# Exploring a nanobody interface with a DUF86 protein

The target is a DUF86 domain-containing protein from Ignavibacteria.

Target sequence: MGNEDRIRILHMIDAAVEALSFIDDVDKKIFSQSRILILSVIKDIEIIGEAASKISEETKLLYSEIPWKDIVGMRNRLIHGYFDVNINLVWNTTKNNLPPLIKSLKEIITKENE

Starting nanobody, numbered sequentially rather than by an antibody scheme: QVQLQESGGGLVQAGGSLRLSCAASGTDIEYKRMGWYRQAPGKQREWVAGIIGYITTNYADFVKGRFTISRDNAKNTVFLQMNSLKPEDTAVYYCNRGSSNWEEGTGPWGKGTQVTVSS

Predicted starting complex, target first:
Amino acid sequence: MGNEDRIRILHMIDAAVEALSFIDDVDKKIFSQSRILILSVIKDIEIIGEAASKISEETKLLYSEIPWKDIVGMRNRLIHGYFDVNINLVWNTTKNNLPPLIKSLKEIITKENE
Amino acid sequence: QVQLQESGGGLVQAGGSLRLSCAASGTDIEYKRMGWYRQAPGKQREWVAGIIGYITTNYADFVKGRFTISRDNAKNTVFLQMNSLKPEDTAVYYCNRGSSNWEEGTGPWGKGTQVTVSS
């Protein structure tokens, strides 16, 4: 795995951590009523998708257990037409999908440092 | 219950170096924005440096180029490497949640660690 892809994976982890930190101790109702929180989380998901879209095909083949297409599509589905975005989908994606993604990406970083 | 314990402070001459540590318990810092703050006598606590995840760092202008924040998630610990110390860096140093100068720390504060820089 090249150094540029390693940095992209670290950026994905950092953005996912930031998104989760914004909703730490925040319930879904409060999140749904806060435009600042919603936009902040959407921006981090955009960063994740952007970095994922730039990962080389070689790296994607090496770590094919990572759903690279779904991650890129997640950004487009969640951000596209953000006034029409399903806030429940943004919330559920952040709460349920980012923690296992972080775990998988950290395993790549750990393996590449061995 | 979240507890943060700062250590590594001391007395050092101007131009010297110190490495501060912040050990967290009761929470994993892995999913937190973390930062260092300082408070000199008679002054408000001010943000010094912040880290998000692995590589996203930010610094107050008054320490930029001299201080480096880092973390070790396996040890649940945040570090502040302080180089080229100046007498005006004398303060009690604290860690808390908050990675930028707009954020106040939102967790419980520890006792801090005293840094004293003599001329």

Every structure and binding effect described here is a computed prediction, not a measurement.

## The CDR2 loop

The binder's Ile52 rests against target Asp14 and Glu18. How does Ile52Leu compare with the starting design? It is predicted to bind worse and is dropped. With no reliable bound structure, it is unclear why merely moving the side chain's branch matters.

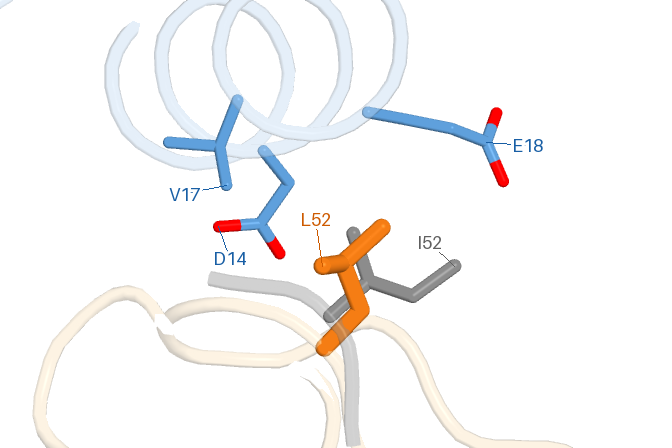
Ile52Leu near target Asp14, Val17 and Glu18, with the old side chain gray, the new one orange and target residues blue. The close-ups each come from a single predicted structure, whose polar contacts are dashed; only those that persist from model to model count as bonds in the text.

Tyr54 lies against target Leu10, Ile13 and Lys106, and its backbone hydrogen-bonds to Asp14. Is Tyr54Val harmful or helpful? Helpful, the prediction says, making this the best design so far. Valine keeps only the Leu10 contact and the backbone bond. Elsewhere, binder Tyr31 gains target Pro99, while binder Glu30 stops packing against target Lys106. The smaller side chain may let the loops settle better.

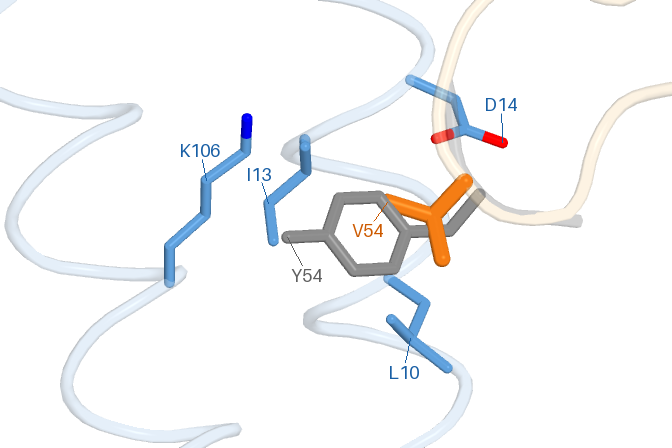
Tyr54Val beside target Leu10, Ile13, Asp14 and Lys106.

With Val54 in place, Ile52 touches just target Glu18. What is the verdict on Ile52Leu now? Neutral for predicted binding, so it is not kept. Leucine adds target Val17, and binder Arg33 trades its Ser21 hydrogen bond and Phe22 contact for a salt bridge to Glu18. Binder Ile55 loses target His11. Gains and losses may cancel, and the effect of a change evidently depends on its neighbors.

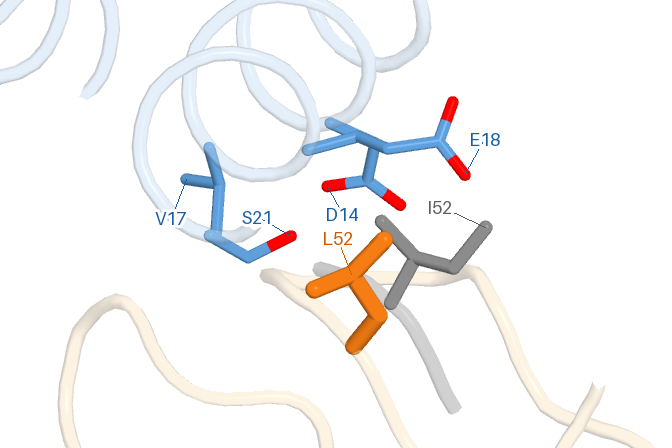
Ile52Leu among target Asp14, Val17, Glu18 and Ser21.

Ile55 covers target Leu10 and His11 and makes another backbone hydrogen bond to Asp14. Does Ile55Lys enhance affinity, reduce it or leave it alone? It sharply reduces predicted affinity, leaving no dependable binding mode. A flexible, charged lysine is probably a poor cover for this partly hydrophobic patch.

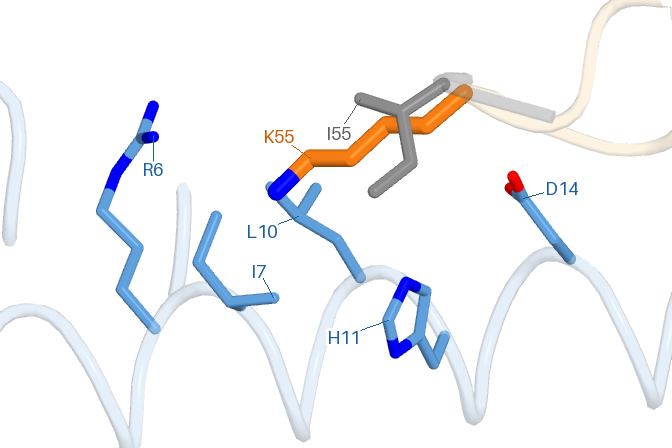
Ile55Lys overlaid on the earlier pose, near target Arg6, Leu10, His11 and Asp14.

## Across the three loops

In CDR1, Tyr31 nestles against target Leu20, Pro99 and Ile102, and Lys32 forms a salt bridge with Asp24. In CDR2, Thr56 touches target Asp14 and hydrogen-bonds to it through both backbone and side chain. Should Tyr31Trp/Lys32Tyr/Thr56Tyr go forward? No, it seems to undermine predicted binding badly, and no convincing complex emerges. Added bulk, a lost charge or a displaced hydroxyl could each be responsible.

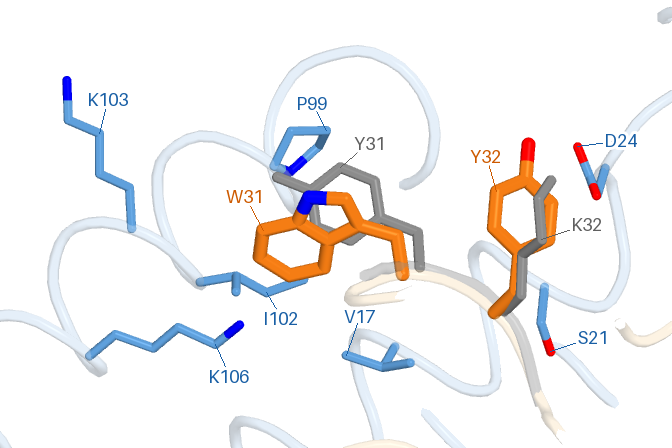
Tyr31Trp and Lys32Tyr overlaid on the earlier pose, near target Val17, Asp24, Pro99 and Ile102.

Ile52 still contacts target Glu18, while binder Asn58 and Gly98 have no lasting contact with the target. Does Ile52Leu/Asn58Arg/Gly98Ala hurt or help? It helps predicted binding and becomes the best design so far. Leu52 again reaches target Val17, and Arg33 again swaps Ser21 and Phe22 for Glu18. Binder Val54 picks up target Ile13, and Thr56 packs less on Asp14 but keeps its hydrogen bonds.

Neither Arg58 nor Ala98 steadily touches the target. Since Ile52Leu alone is neutral, they may contribute indirectly, through charge or loop shape, but neither can be credited individually.

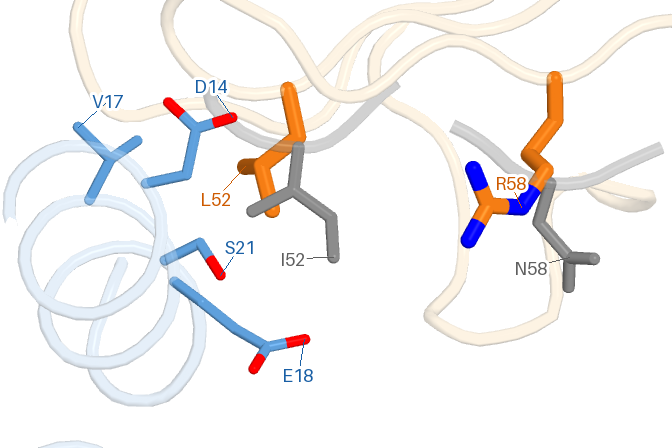
Ile52Leu and Asn58Arg, with target Asp14, Val17, Glu18 and Ser21.

Arg33 now pairs with target Glu18, Val54 touches Ile13, and both Val54 and Thr56 hydrogen-bond to Asp14. How does Arg33Lys/Val54Leu/Thr56Glu compare with the best design so far? It is expected to bind far worse, and its placement is uncertain. Glutamate beside the acidic Asp14 is a plausible culprit, though the other changes may contribute.

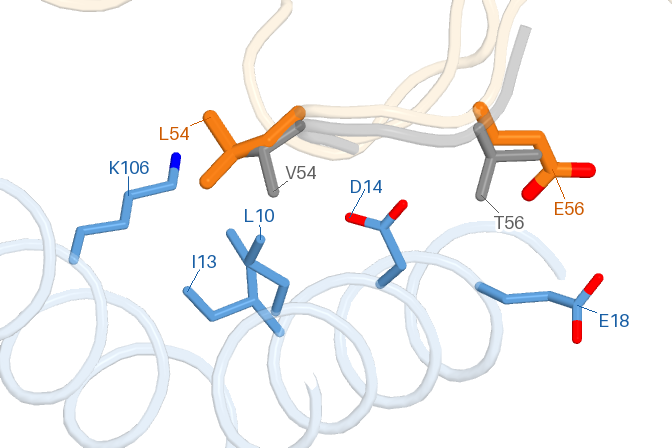
Val54Leu and Thr56Glu near target Leu10, Ile13, Asp14 and Glu18.

The binder's Thr106, in CDR3, makes no steady target contact. Is Thr106Ile harmful or helpful? Neither, by the prediction, so threonine stays. Isoleucine finds no partner either, which probably explains the indifference.

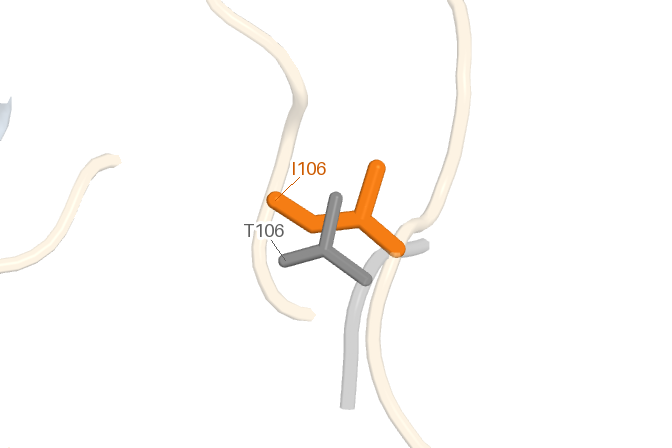
Thr106Ile, with no target residue close enough to draw.

## Around the target's Asp14, Glu18 and Asp24

Leu52 sits on target Val17 and Glu18, Gly53 grazes Asp14 and Val17, and Val54 contacts Ile13 and Asp14. What is the verdict on Leu52Lys/Gly53Leu/Val54Leu? Strongly detrimental to predicted binding, with no trustworthy docked structure. Together these changes may crowd the turn whose backbone grips Asp14.

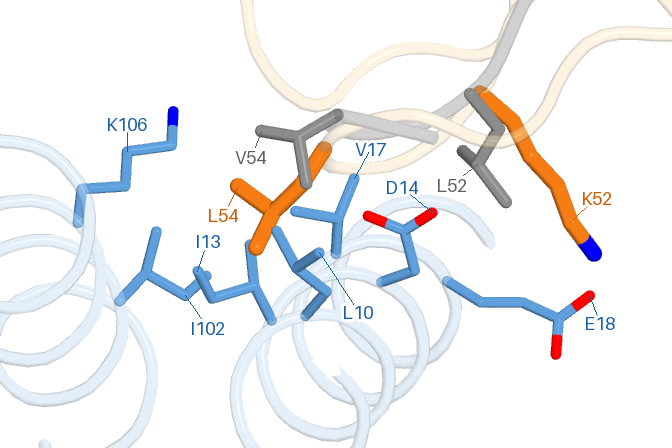
Leu52Lys and Val54Leu overlaid on the earlier pose, near target Ile13, Asp14, Val17 and Glu18.

Lys32 and Arg33 form salt bridges with target Asp24 and Glu18 respectively, and Leu52 covers Val17 and Glu18. What does Lys32His/Arg33Leu/Leu52Lys do to affinity? Computed affinity falls steeply, and the binder finds no clear position. Leucine has no charge and histidine is mostly neutral, so both bridges are probably lost, and Lys52 apparently cannot compensate.

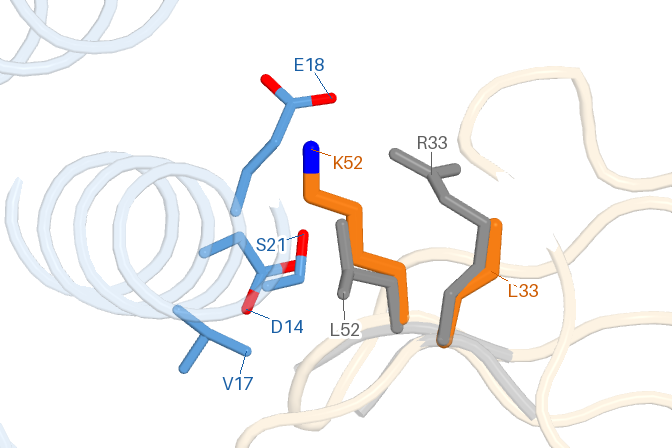
Arg33Leu and Leu52Lys overlaid on the earlier pose, near target Asp14, Val17, Glu18 and Ser21.

Should Arg33Gly, at the binder's salt bridge to target Glu18, be carried forward? No, predicted binding suffers greatly and no credible complex forms. Glycine removes both the charge and the side chain's bulk, and this single change suggests Arg33 is an anchor.

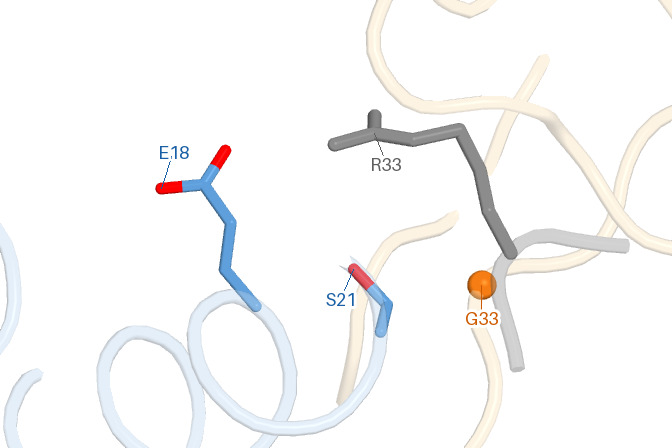
Arg33Gly opposite target Glu18 and Ser21.

Tyr31 occupies the patch formed by target Leu20, Pro99 and Ile102. Does Tyr31Lys hurt or help? It hurts predicted binding severely, leaving the pose unresolved. This nonpolar surface probably suits a broad ring better than a thin, charged chain.

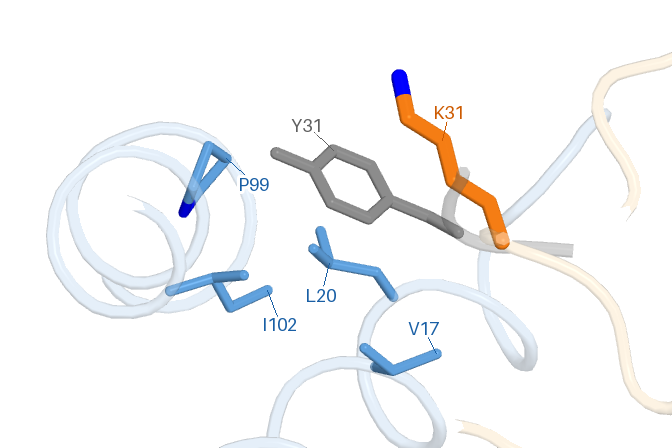
Tyr31Lys near target Val17, Leu20, Pro99 and Ile102.

Lys32 pairs with target Asp24, Thr56 hydrogen-bonds to Asp14, and CDR3's Arg97 bridges Asp24 and Asp25. How does Lys32Val/Thr56Ile/Arg97Thr compare with the best design so far? It is modelled as binding far worse, with no settled orientation. The mutant removes two positive charges and a hydroxyl that all face acidic residues, though their shares of the loss cannot be separated.

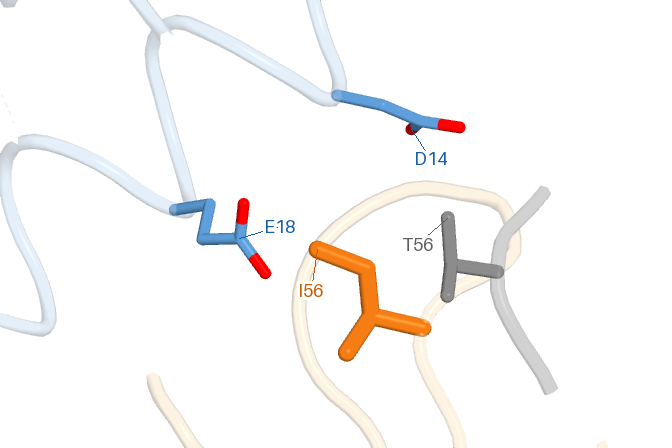
Thr56Ile beside target Asp14 and Glu18.

## The CDR3 loop

The binder's Ser100 has no persistent contact with the target. Is Ser100Pro harmful or helpful? Helpful for predicted binding, and this mutant becomes the best design so far. Proline settles against target Phe22. Its ring is a good partner for an aromatic side chain, and it may also stiffen the loop.

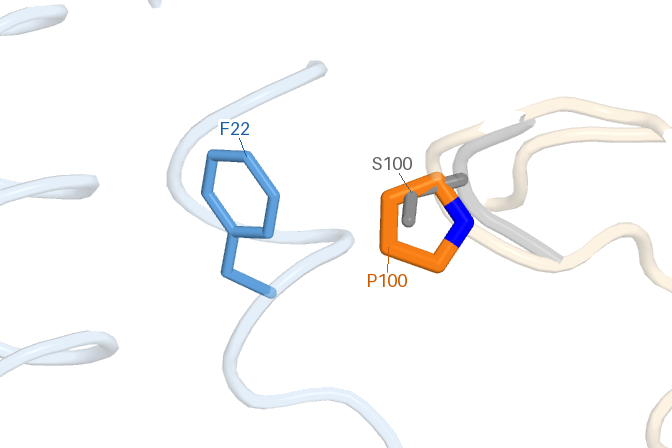
Ser100Pro next to target Phe22.

Arg97 forms salt bridges with target Asp24 and Asp25. What is the verdict on Arg97Tyr? Detrimental in the prediction, so arginine stays. Tyrosine makes no lasting contact, and binder Pro100 loses Phe22, although Tyr31 gains target Val17. The salt bridges may help hold CDR3 against the target.

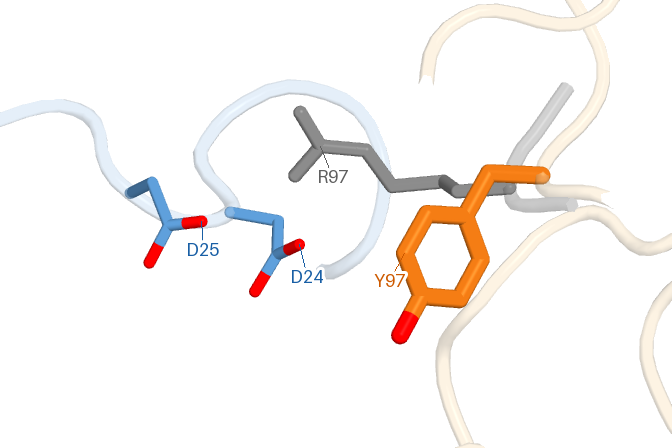
Arg97Tyr facing target Asp24 and Asp25.

## Back to CDR2 and CDR1

Gly53 only brushes target Asp14 and Val17. Does Gly53Asn raise affinity, lower it or make no difference? It lowers predicted affinity drastically, and no reliable pose remains. Glycine may be valuable because there is little room here, or because the turn needs its unusual backbone freedom.

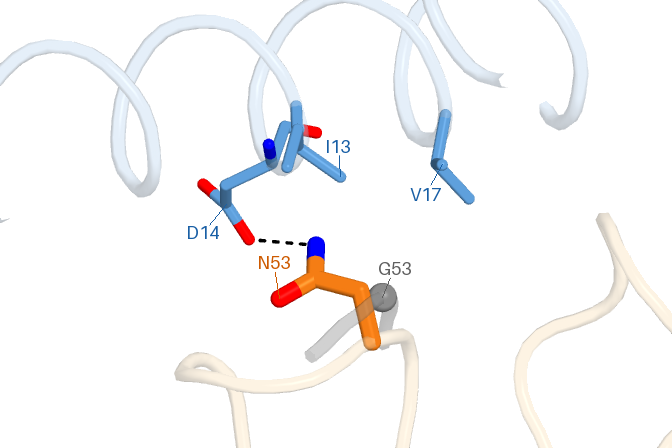
Gly53Asn near target Ile13, Asp14 and Val17.

Tyr31 still lies on target Leu20, Pro99 and Ile102. Should Tyr31Arg be adopted? No, it is expected to weaken binding greatly. Arginine merely skims target Val17, Leu20, Ser21 and Pro99. As with lysine, a long charged chain seems unable to replace the ring's close packing.

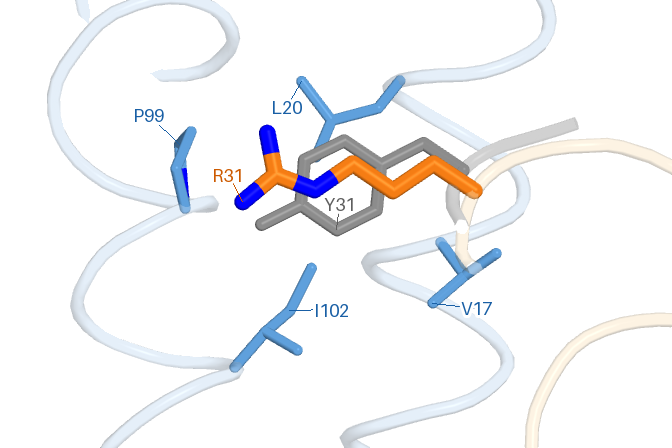
Tyr31Arg among target Val17, Leu20, Pro99 and Ile102.

Arg33 remains paired with target Glu18. Does Arg33Phe hurt or help? It hurts predicted binding, though less than glycine does, and is not kept. Phenylalanine lies against target Glu18, Ser21 and Phe22, while binder Tyr31 exchanges Pro99 for Val17. Packing seems to make up only partly for the lost salt bridge.

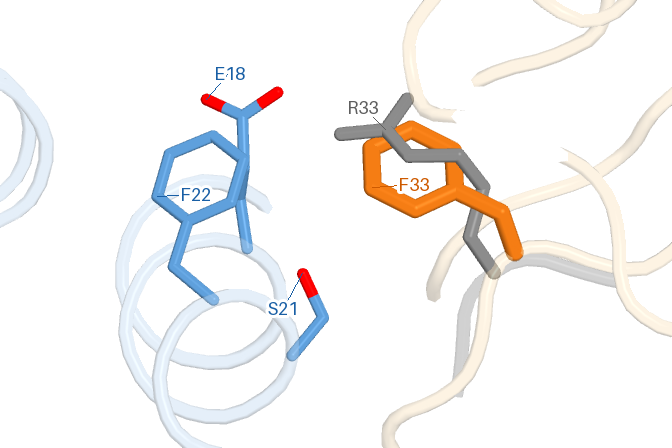
Arg33Phe beside target Glu18, Ser21 and Phe22.

## What this target wants from a binder

The best design overall carries Ile52Leu/Tyr54Val/Asn58Arg/Gly98Ala/Ser100Pro. It is predicted to bind far better than the starting nanobody, with a confidently modelled interface.

Final sequence: QVQLQESGGGLVQAGGSLRLSCAASGTDIEYKRMGWYRQAPGKQREWVAGILGVITTRYADFVKGRFTISRDNAKNTVFLQMNSLKPEDTAVYYCNRASPNWEEGTGPWGKGTQVTVSS

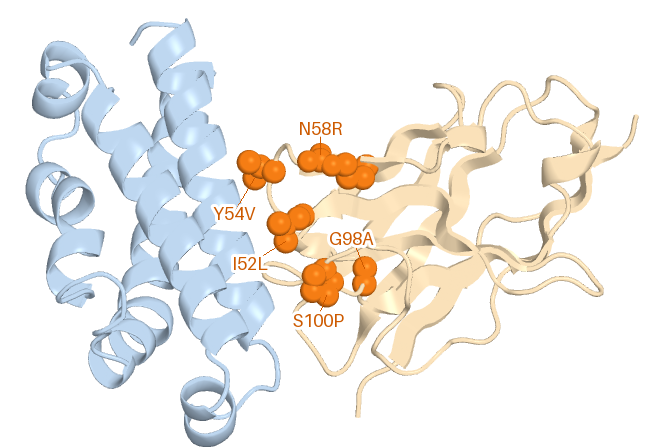
The final complex, with the target pale blue, the binder pale orange and side chains that differ from the start as orange spheres.

The predictions favor positive side chains opposite the target's acids: binder Arg33 at Glu18, Lys32 at Asp24, and Arg97 at Asp24 and Asp25. Single changes support both arginines, whereas Lys32 is only altered in combination. Binder Glu30 adds a salt bridge to target Lys106.

They also favor a compact CDR2, with glycine at 53 and the backbones of Val54, Ile55 and Thr56 hydrogen-bonding to target Asp14, joined by the threonine hydroxyl. The nonpolar contacts call for an aromatic residue like binder Tyr31 on target Leu20, Pro99 and Ile102, aliphatic residues at 52, 54 and 55 along the helix from Leu10 to Glu18, and proline at 100 against Phe22.

The changes to avoid, on these predictions, are positive charges at binder positions 31 and 55, added bulk at 53, a return to tyrosine at 54, and loss of the arginine at 33 or 97.